Q: The target is a DUF6378 domain-containing protein from an uncultured Caudovirales phage.

Target sequence: MNEPGKKKSILEEAGELVAGPREDDYGPPIDDWKRTAAIWSAILGITITAEQACMCMVGVKISRQVNKPSRDNLVDAAGYLLCIEMIEEVVRNERLSKSV

Starting nanobody, numbered sequentially along the chain: QVQLVESGGGLVQAGGSLRLSCTASGRTDDIVAVAWFRQAPGKERDRVSAIILDTDGTWYHDSVKGRFTISRDNAKNTVYLQMNSLKPEDTAVYYCAAYAVDDDDPVDPTIYWGQGTQVTVSS

Structure prediction before any mutation:
Amino acid sequence: MNEPGKKKSILEEAGELVAGPREDDYGPPIDDWKRTAAIWSAILGITITAEQACMCMVGVKISRQVNKPSRDNLVDAAGYLLCIEMIEEVVRNERLSKSV
Amino acid sequence: QVQLVESGGGLVQAGGSLRLSCTASGRTDDIVAVAWFRQAPGKERDRVSAIILDTDGTWYHDSVKGRFTISRDNAKNTVYLQMNSLKPEDTAVYYCAAYAVDDDDPVDPTIYWGQGTQVTVSS
């Protein structure tokens, strides 16, 4: 009742979840993915990157959507795609700093 | 930085047992998982077992399941591989690998390797 406008899109909602508190930048999500990648690398016996780990979580949400459609699956998948973009930006910036 | 030192390798008769140790030093709080690998001459390095330190979840290659046990001692920063009922085909250099999340790589996990310890199982 307090907001007669339209509800948030899945993109807006995903962006808020990935960013976390307003005082944070995009740094915290990458530390979580580094840990996930390390654990999965040990489990699988091959090197898994943070980007690959994040992409695998998109796959989990696709699987859940096929089984039982839910808006939360769409929001979560969009959030993981945003995390992939953040990871790729860190990689790009690292390459530029080393190519000097 | 993390350094790993393996110990406990040696020569043993078929059917015997050995216990390998992998002791970590340096920034050990960054380690999230440890795995044992082995490499026989002319073969690729194969994963033997792994342990996730936060959960004690463990994995074993089928060829060692039931004979080998991975474990850890938090207080000593040490992971063990107990190898029982050893067979000549277990002969290899055994390596431990630590999977760490540290500042040395801003994006991806870092894998630290020990120098290896020889295990030889004779008939």

A: Every structure and binding outcome here is computed, and none is measured.

Q: What happens in the first round, with P106H, D108S and P109V in the binder's CDR3?

A: The design is predicted to bind worse, so the start remains the running best. Originally, P106 rests on target E94, P109 on target A37 and A38, and D108 on target T49 while hydrogen bonding to the target's A50 backbone. The variant has no reliable placement. Losing both prolines may loosen the loop, but no single change can be blamed.

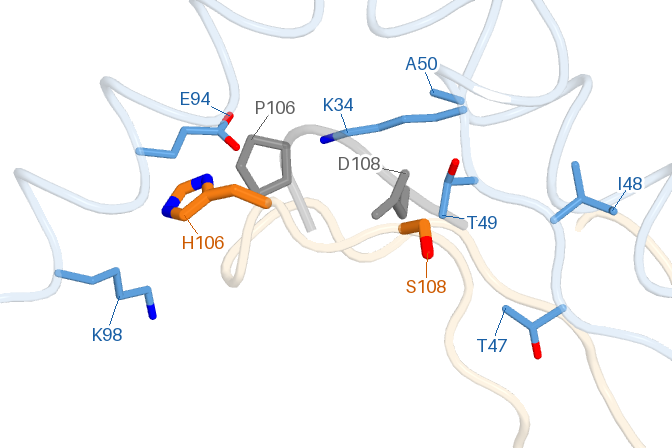
P106H and D108S near target K34, T49, A50 and E94, with old side chains gray, new ones orange and target residues blue. These views use one predicted model apiece and draw its polar contacts as dashes; the discussion ignores those that don't recur across predictions.

Q: What about Y99F and D108A, also in CDR3?

A: The modelled interface improves, and both are carried forward. F99 stays on target S41 and A42 but leaves A38. A108 gives up the aspartate's hydrogen bond and only grazes the target, while binder V107 gains a backbone-to-backbone hydrogen bond with target A50. Binder F37 and A50 settle onto target G45 and A42, though binder R47 loses its bond to A42. Shedding polar groups may allow a closer fit.

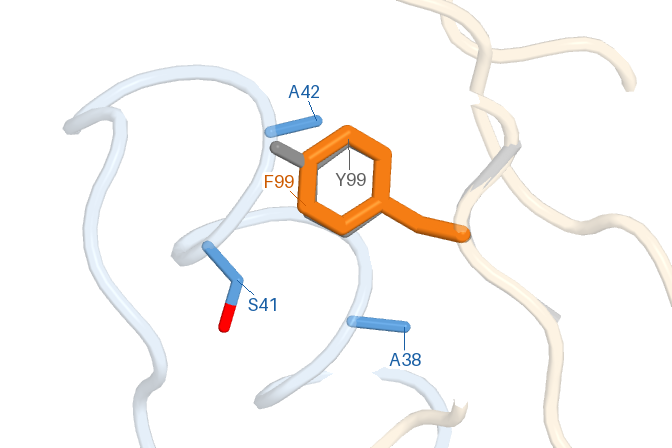
Y99F beside target A38, S41 and A42.

Q: And D104V, P106Q and V107T, along the same loop?

A: This comes out ahead in the prediction and becomes the running best. V104 lies against target E94, whereas the aspartate only brushed target K98. Q106 trades the proline's E94 contact for a backbone hydrogen bond to target K34. T107 keeps the backbone pairing and adds a hydrogen bond to target E51.

Nearby, binder D103 replaces D102 and D105 in bonding to target K34 and forms a salt bridge with target K98, while D105's backbone bonds to target R95. This round cannot apportion the credit.

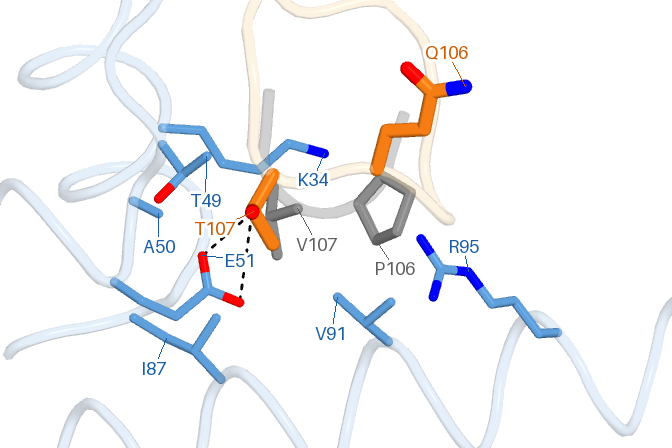
V107T and P106Q among target K34, A50, E51, I87 and V91.

Q: What does D56G do in CDR2?

A: The prediction is essentially level, and the change is not kept. Neither residue makes lasting contact with the target.

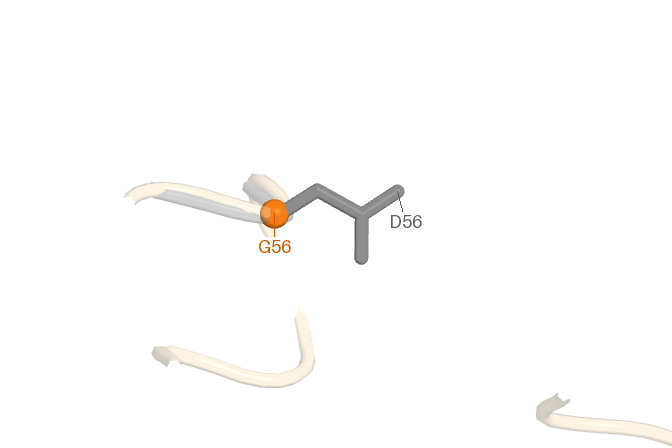
D56G, with no target residue close enough to draw.

Q: How does T107Q fare in CDR3?

A: It is expected to be a weaker binder, so threonine stays. Glutamine preserves the backbone pairing but hydrogen bonds to target T49 instead of E51. Binder D103 also loses its links to target K34 and K98, and V104 leaves target E94, although neighbors take over at K34 and E94. The longer side chain seems to shift the loop.

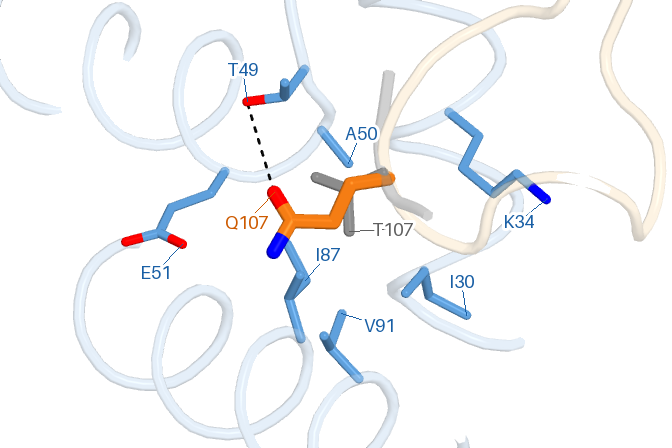
T107Q among target T49, A50, E51, I87 and V91.

Q: What about A35V in CDR1 with P109T in CDR3?

A: The design falls far behind in the prediction and is dropped. Binder A35 sits against target A42 and P109 against target A38 beforehand; afterwards, no dependable arrangement emerges. Crowding at 35 or lost rigidity at 109 could be responsible.

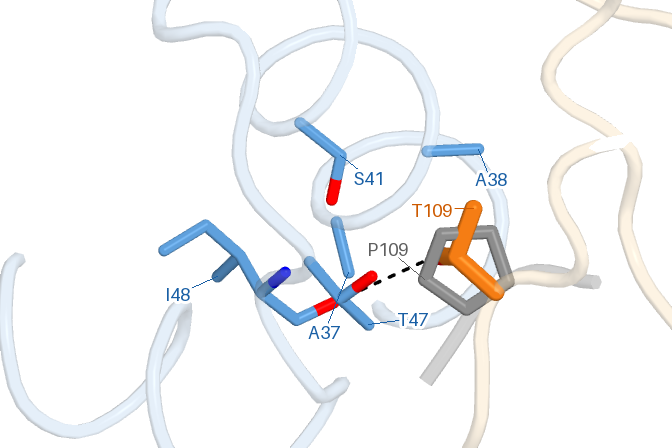
P109T near target A37, A38 and S41.

Q: And D105T alone, in CDR3?

A: It is predicted to bind better and joins the running best. Threonine keeps the backbone hydrogen bond to target R95 and the packing on R95 and K98, and adds contact with target E94. The gain comes despite binder residues 105 and 103 both losing salt bridges to K98. A compact, neutral side chain probably sits more comfortably beside acidic E94 than aspartate does.

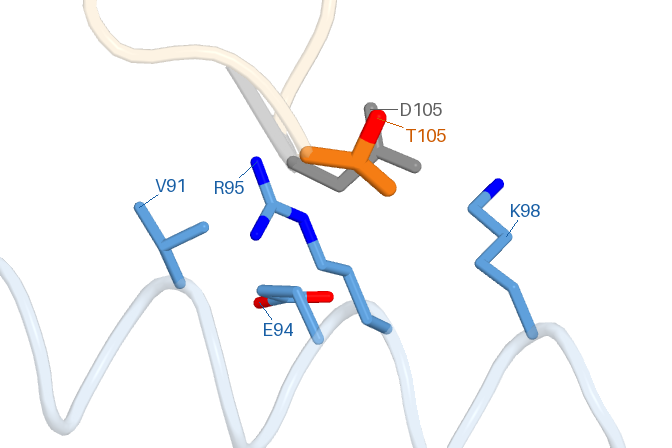
D105T beside target E94, R95 and K98.

Q: What comes of T55S and G57S in CDR2, with V101T in CDR3?

A: Predicted binding hardly moves, and none is adopted. Binder positions 55 and 57 have no persistent target contact before or after. Threonine, shaped much like valine, leans on target K34 in the same way.

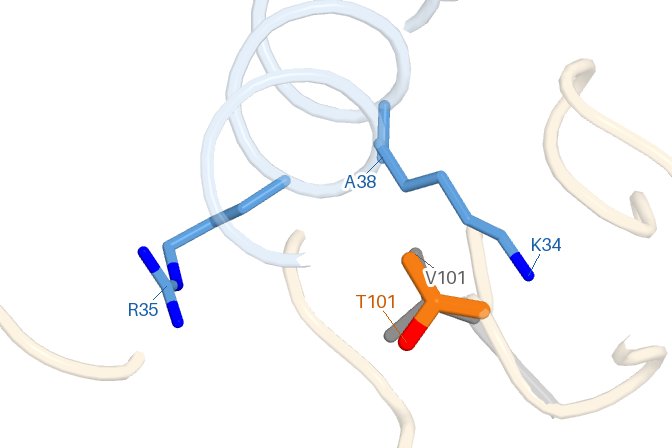
V101T near target K34, R35 and A38.

Q: What if T107V restores the original valine?

A: The modelled interface deteriorates, so T107 stays. Valine retains the backbone pairing with target A50 and touches target T49, E51 and V91, but loses packing on A50 and I87 and cannot hydrogen bond to E51. Because the two side chains are so similar in shape, this points to the value of threonine's hydroxyl.

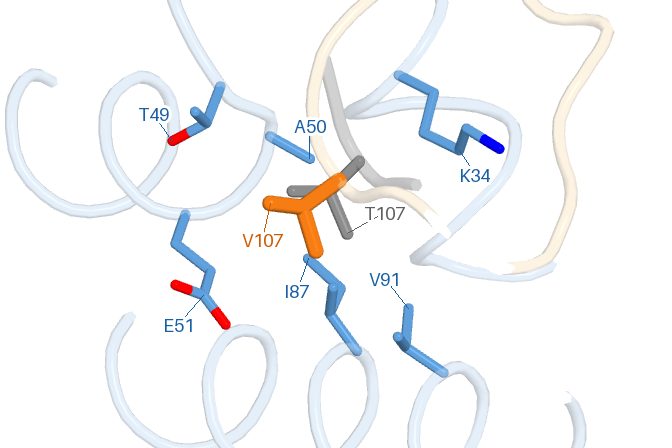
T107V among target T49, A50, E51, I87 and V91.

Q: How about G57S with V101T?

A: The prediction shows no real difference, and the running best stands. Binder S57 finds no steady partner, and T101 reproduces valine's contact with target K34.

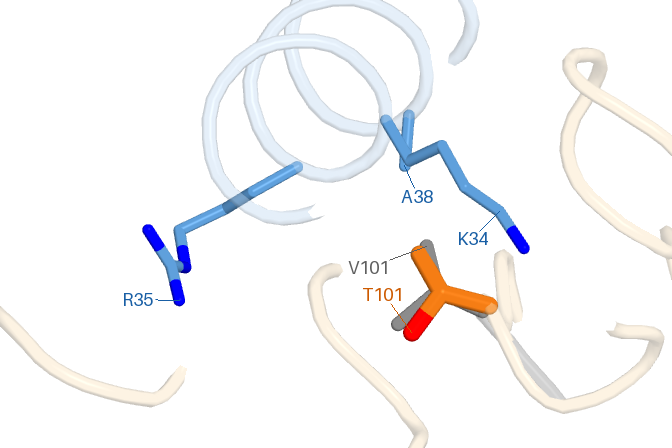
V101T alongside target K34, R35 and A38.

Q: And A50G in the binder's CDR2, with V101T?

A: This ties with the running best in the prediction and is not kept. Glycine loses alanine's contact with target A42, but binder W59 picks up that residue and P109 reaches target S41, which may compensate. T101 still rests on target K34.

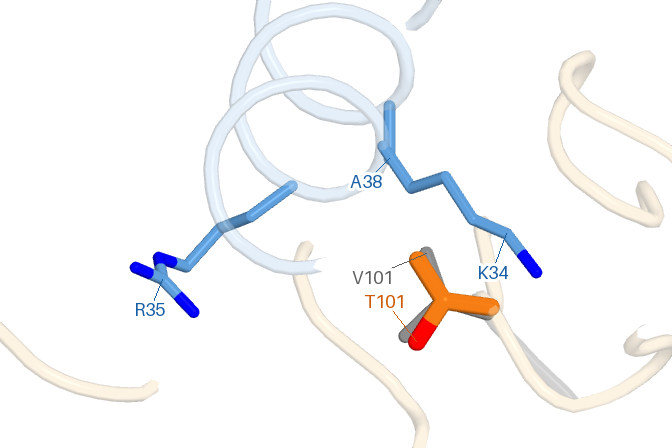
V101T with target K34, R35 and A38.

Q: What do the binder changes A50I, T107Y and P109D do together?

A: The result is expected to be a much weaker binder and is discarded. No credible complex is modelled, leaving nothing to compare with the old contacts: binder A50 on target A42, T107 around target E51, and P109 on target A38. Added bulk at 50 or 107, or a charge facing alanine at 109, might each disrupt the fit.

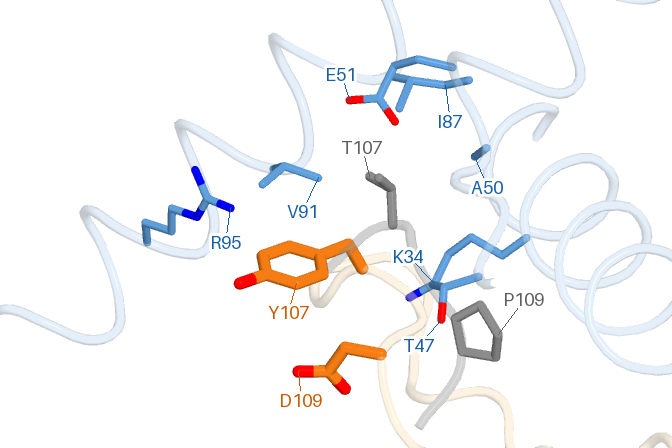
T107Y and P109D laid onto the earlier design's pose, near target K34, T47, A50, E51 and I87.

Q: What does V101T do by itself?

A: Predicted binding is about the same, so valine remains. Both residues lie against target K34, and the added hydroxyl brings no evident benefit.

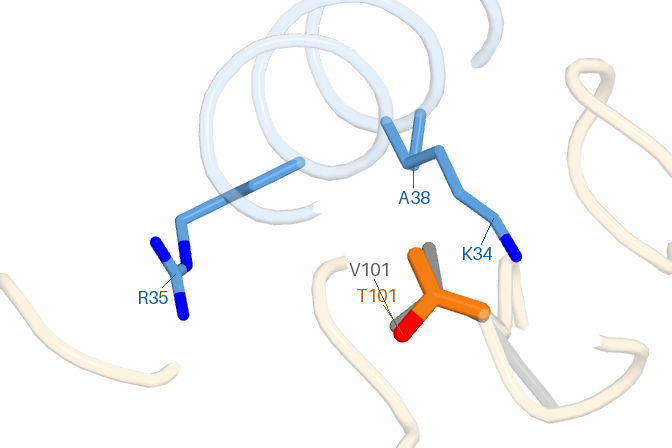
V101T next to target K34, R35 and A38.

Q: And D56G combined with V101T?

A: Neither gain nor loss is predicted, and neither change is kept. Binder position 56 still has no regular partner, and 101 keeps target K34, just as when each is changed alone.

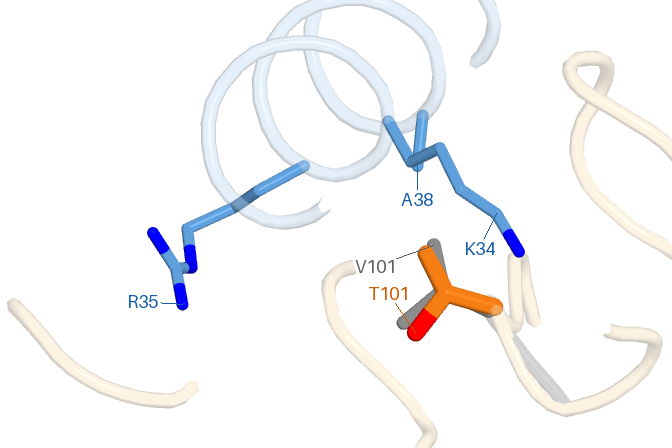
V101T shown with target K34, R35 and A38.

Q: What about binder A50L with T105R?

A: The pair comes out behind in the prediction and is set aside. Leucine extends from target A42 to I43, while binder W59 loses I43, perhaps displaced. R105 keeps threonine's contacts with target E94, R95 and K98, but brings positive charge near the latter two. Either effect could account for the loss.

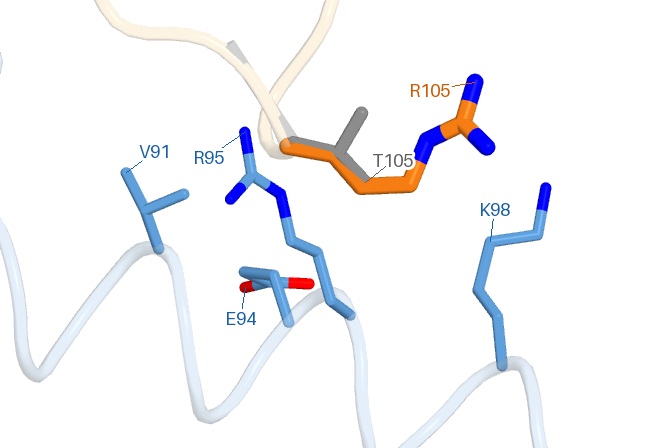
T105R beside target E94, R95 and K98.

Q: How do F99Y, T105S and T107V fare in CDR3?

A: The modelled interface deteriorates sharply, and the running best is unchanged. S105 hydrogen bonds to target K98 but stops packing on E94 and R95. V107 loses target E51 and I87, and binder A108 leaves target T49. A restored salt bridge from binder D103 to target K98 does not make up for this. Y99 touches the same target residues as phenylalanine, S41 and A42, so contacts do not reveal its part.

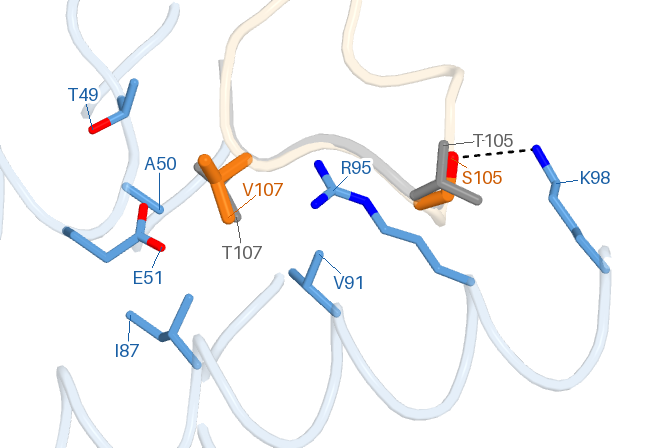
T107V and T105S near target A50, E51, I87, R95 and K98.

Q: And A35L in CDR1, with F99L and I111L in CDR3?

A: This is predicted to bind far worse and is not kept. In the running best, F99 covers target S41 and A42, while A35 and I111 only skim target A42 and T47, respectively. The variant cannot be placed with confidence. Crowding at 35 or losing the aromatic ring is plausible, but neither is tested alone.

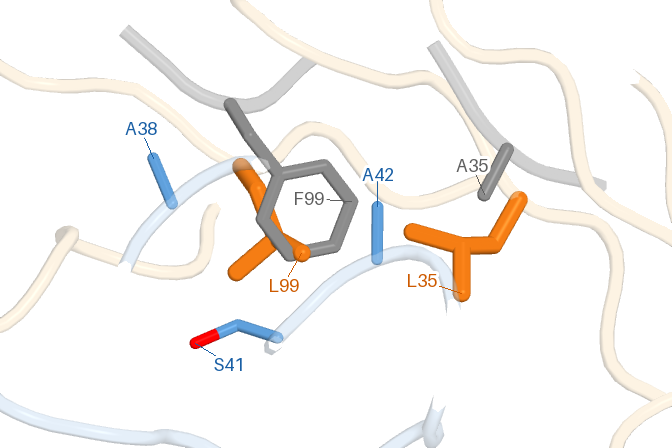
F99L and A35L near target A38, S41 and A42.

Q: What about T55S alone, in CDR2?

A: The prediction stays level, and threonine is retained. Neither side chain holds a contact with the target.

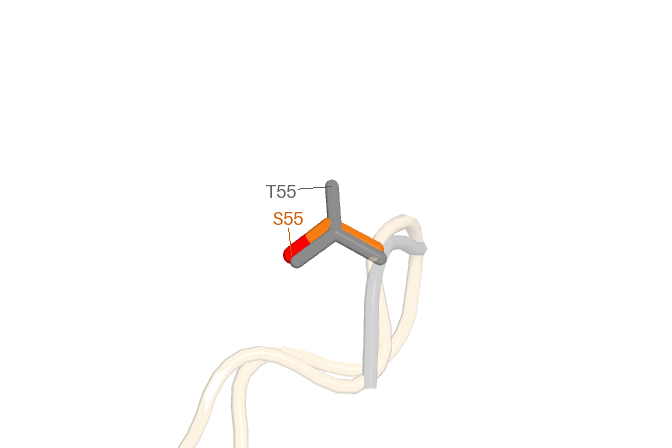
T55S, with no target residue near enough to show.

Q: Which design is best overall?

A: The one from round seven, carrying Y99F, D104V, D105T, P106Q, V107T and D108A. It is predicted to bind far better than the start, with moderate confidence in the modelled interface.

Its sequence: QVQLVESGGGLVQAGGSLRLSCTASGRTDDIVAVAWFRQAPGKERDRVSAIILDTDGTWYHDSVKGRFTISRDNAKNTVYLQMNSLKPEDTAVYYCAAFAVDDVTQTAPTIYWGQGTQVTVSS

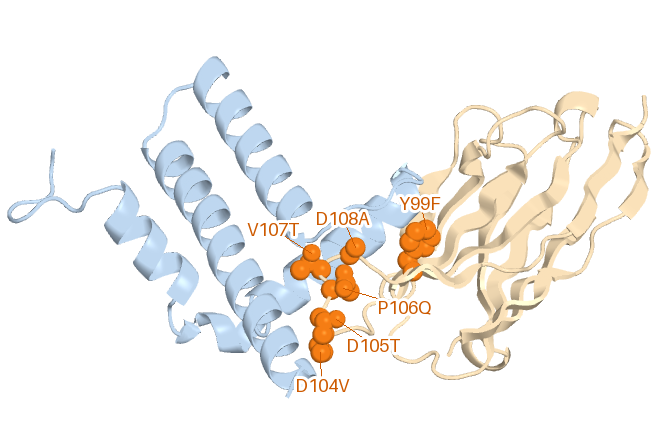
The whole final complex, with the target pale blue, the binder pale orange and side chains that differ from the start as orange spheres.

Q: What does this target want from a binder?

A: The predictions favor a largely nonpolar face over target A38 to G45, supplied by binder V32, F37, A50, I52, W59, F99 and P109, with R47 bonding to the target's I43 backbone. CDR3 adds backbone hydrogen bonds from D103 and Q106 to target K34, T105 to target R95, and T107 to target A50.

The clearest preferences are for threonines. At 107, the hydroxyl reaches target E51, and both valine and glutamine fall behind. At 105, neutral packing against target E94, R95 and K98 beats aspartate's salt bridge. F99, V104, Q106 and A108 are favored too, but only as parts of combined changes.

Avoid enlarging binder A35 or A50, or replacing P109: every such design fares worse in the prediction, although each carries other changes. The substitutions tried at binder positions 55 to 57 and 101 make little predicted difference.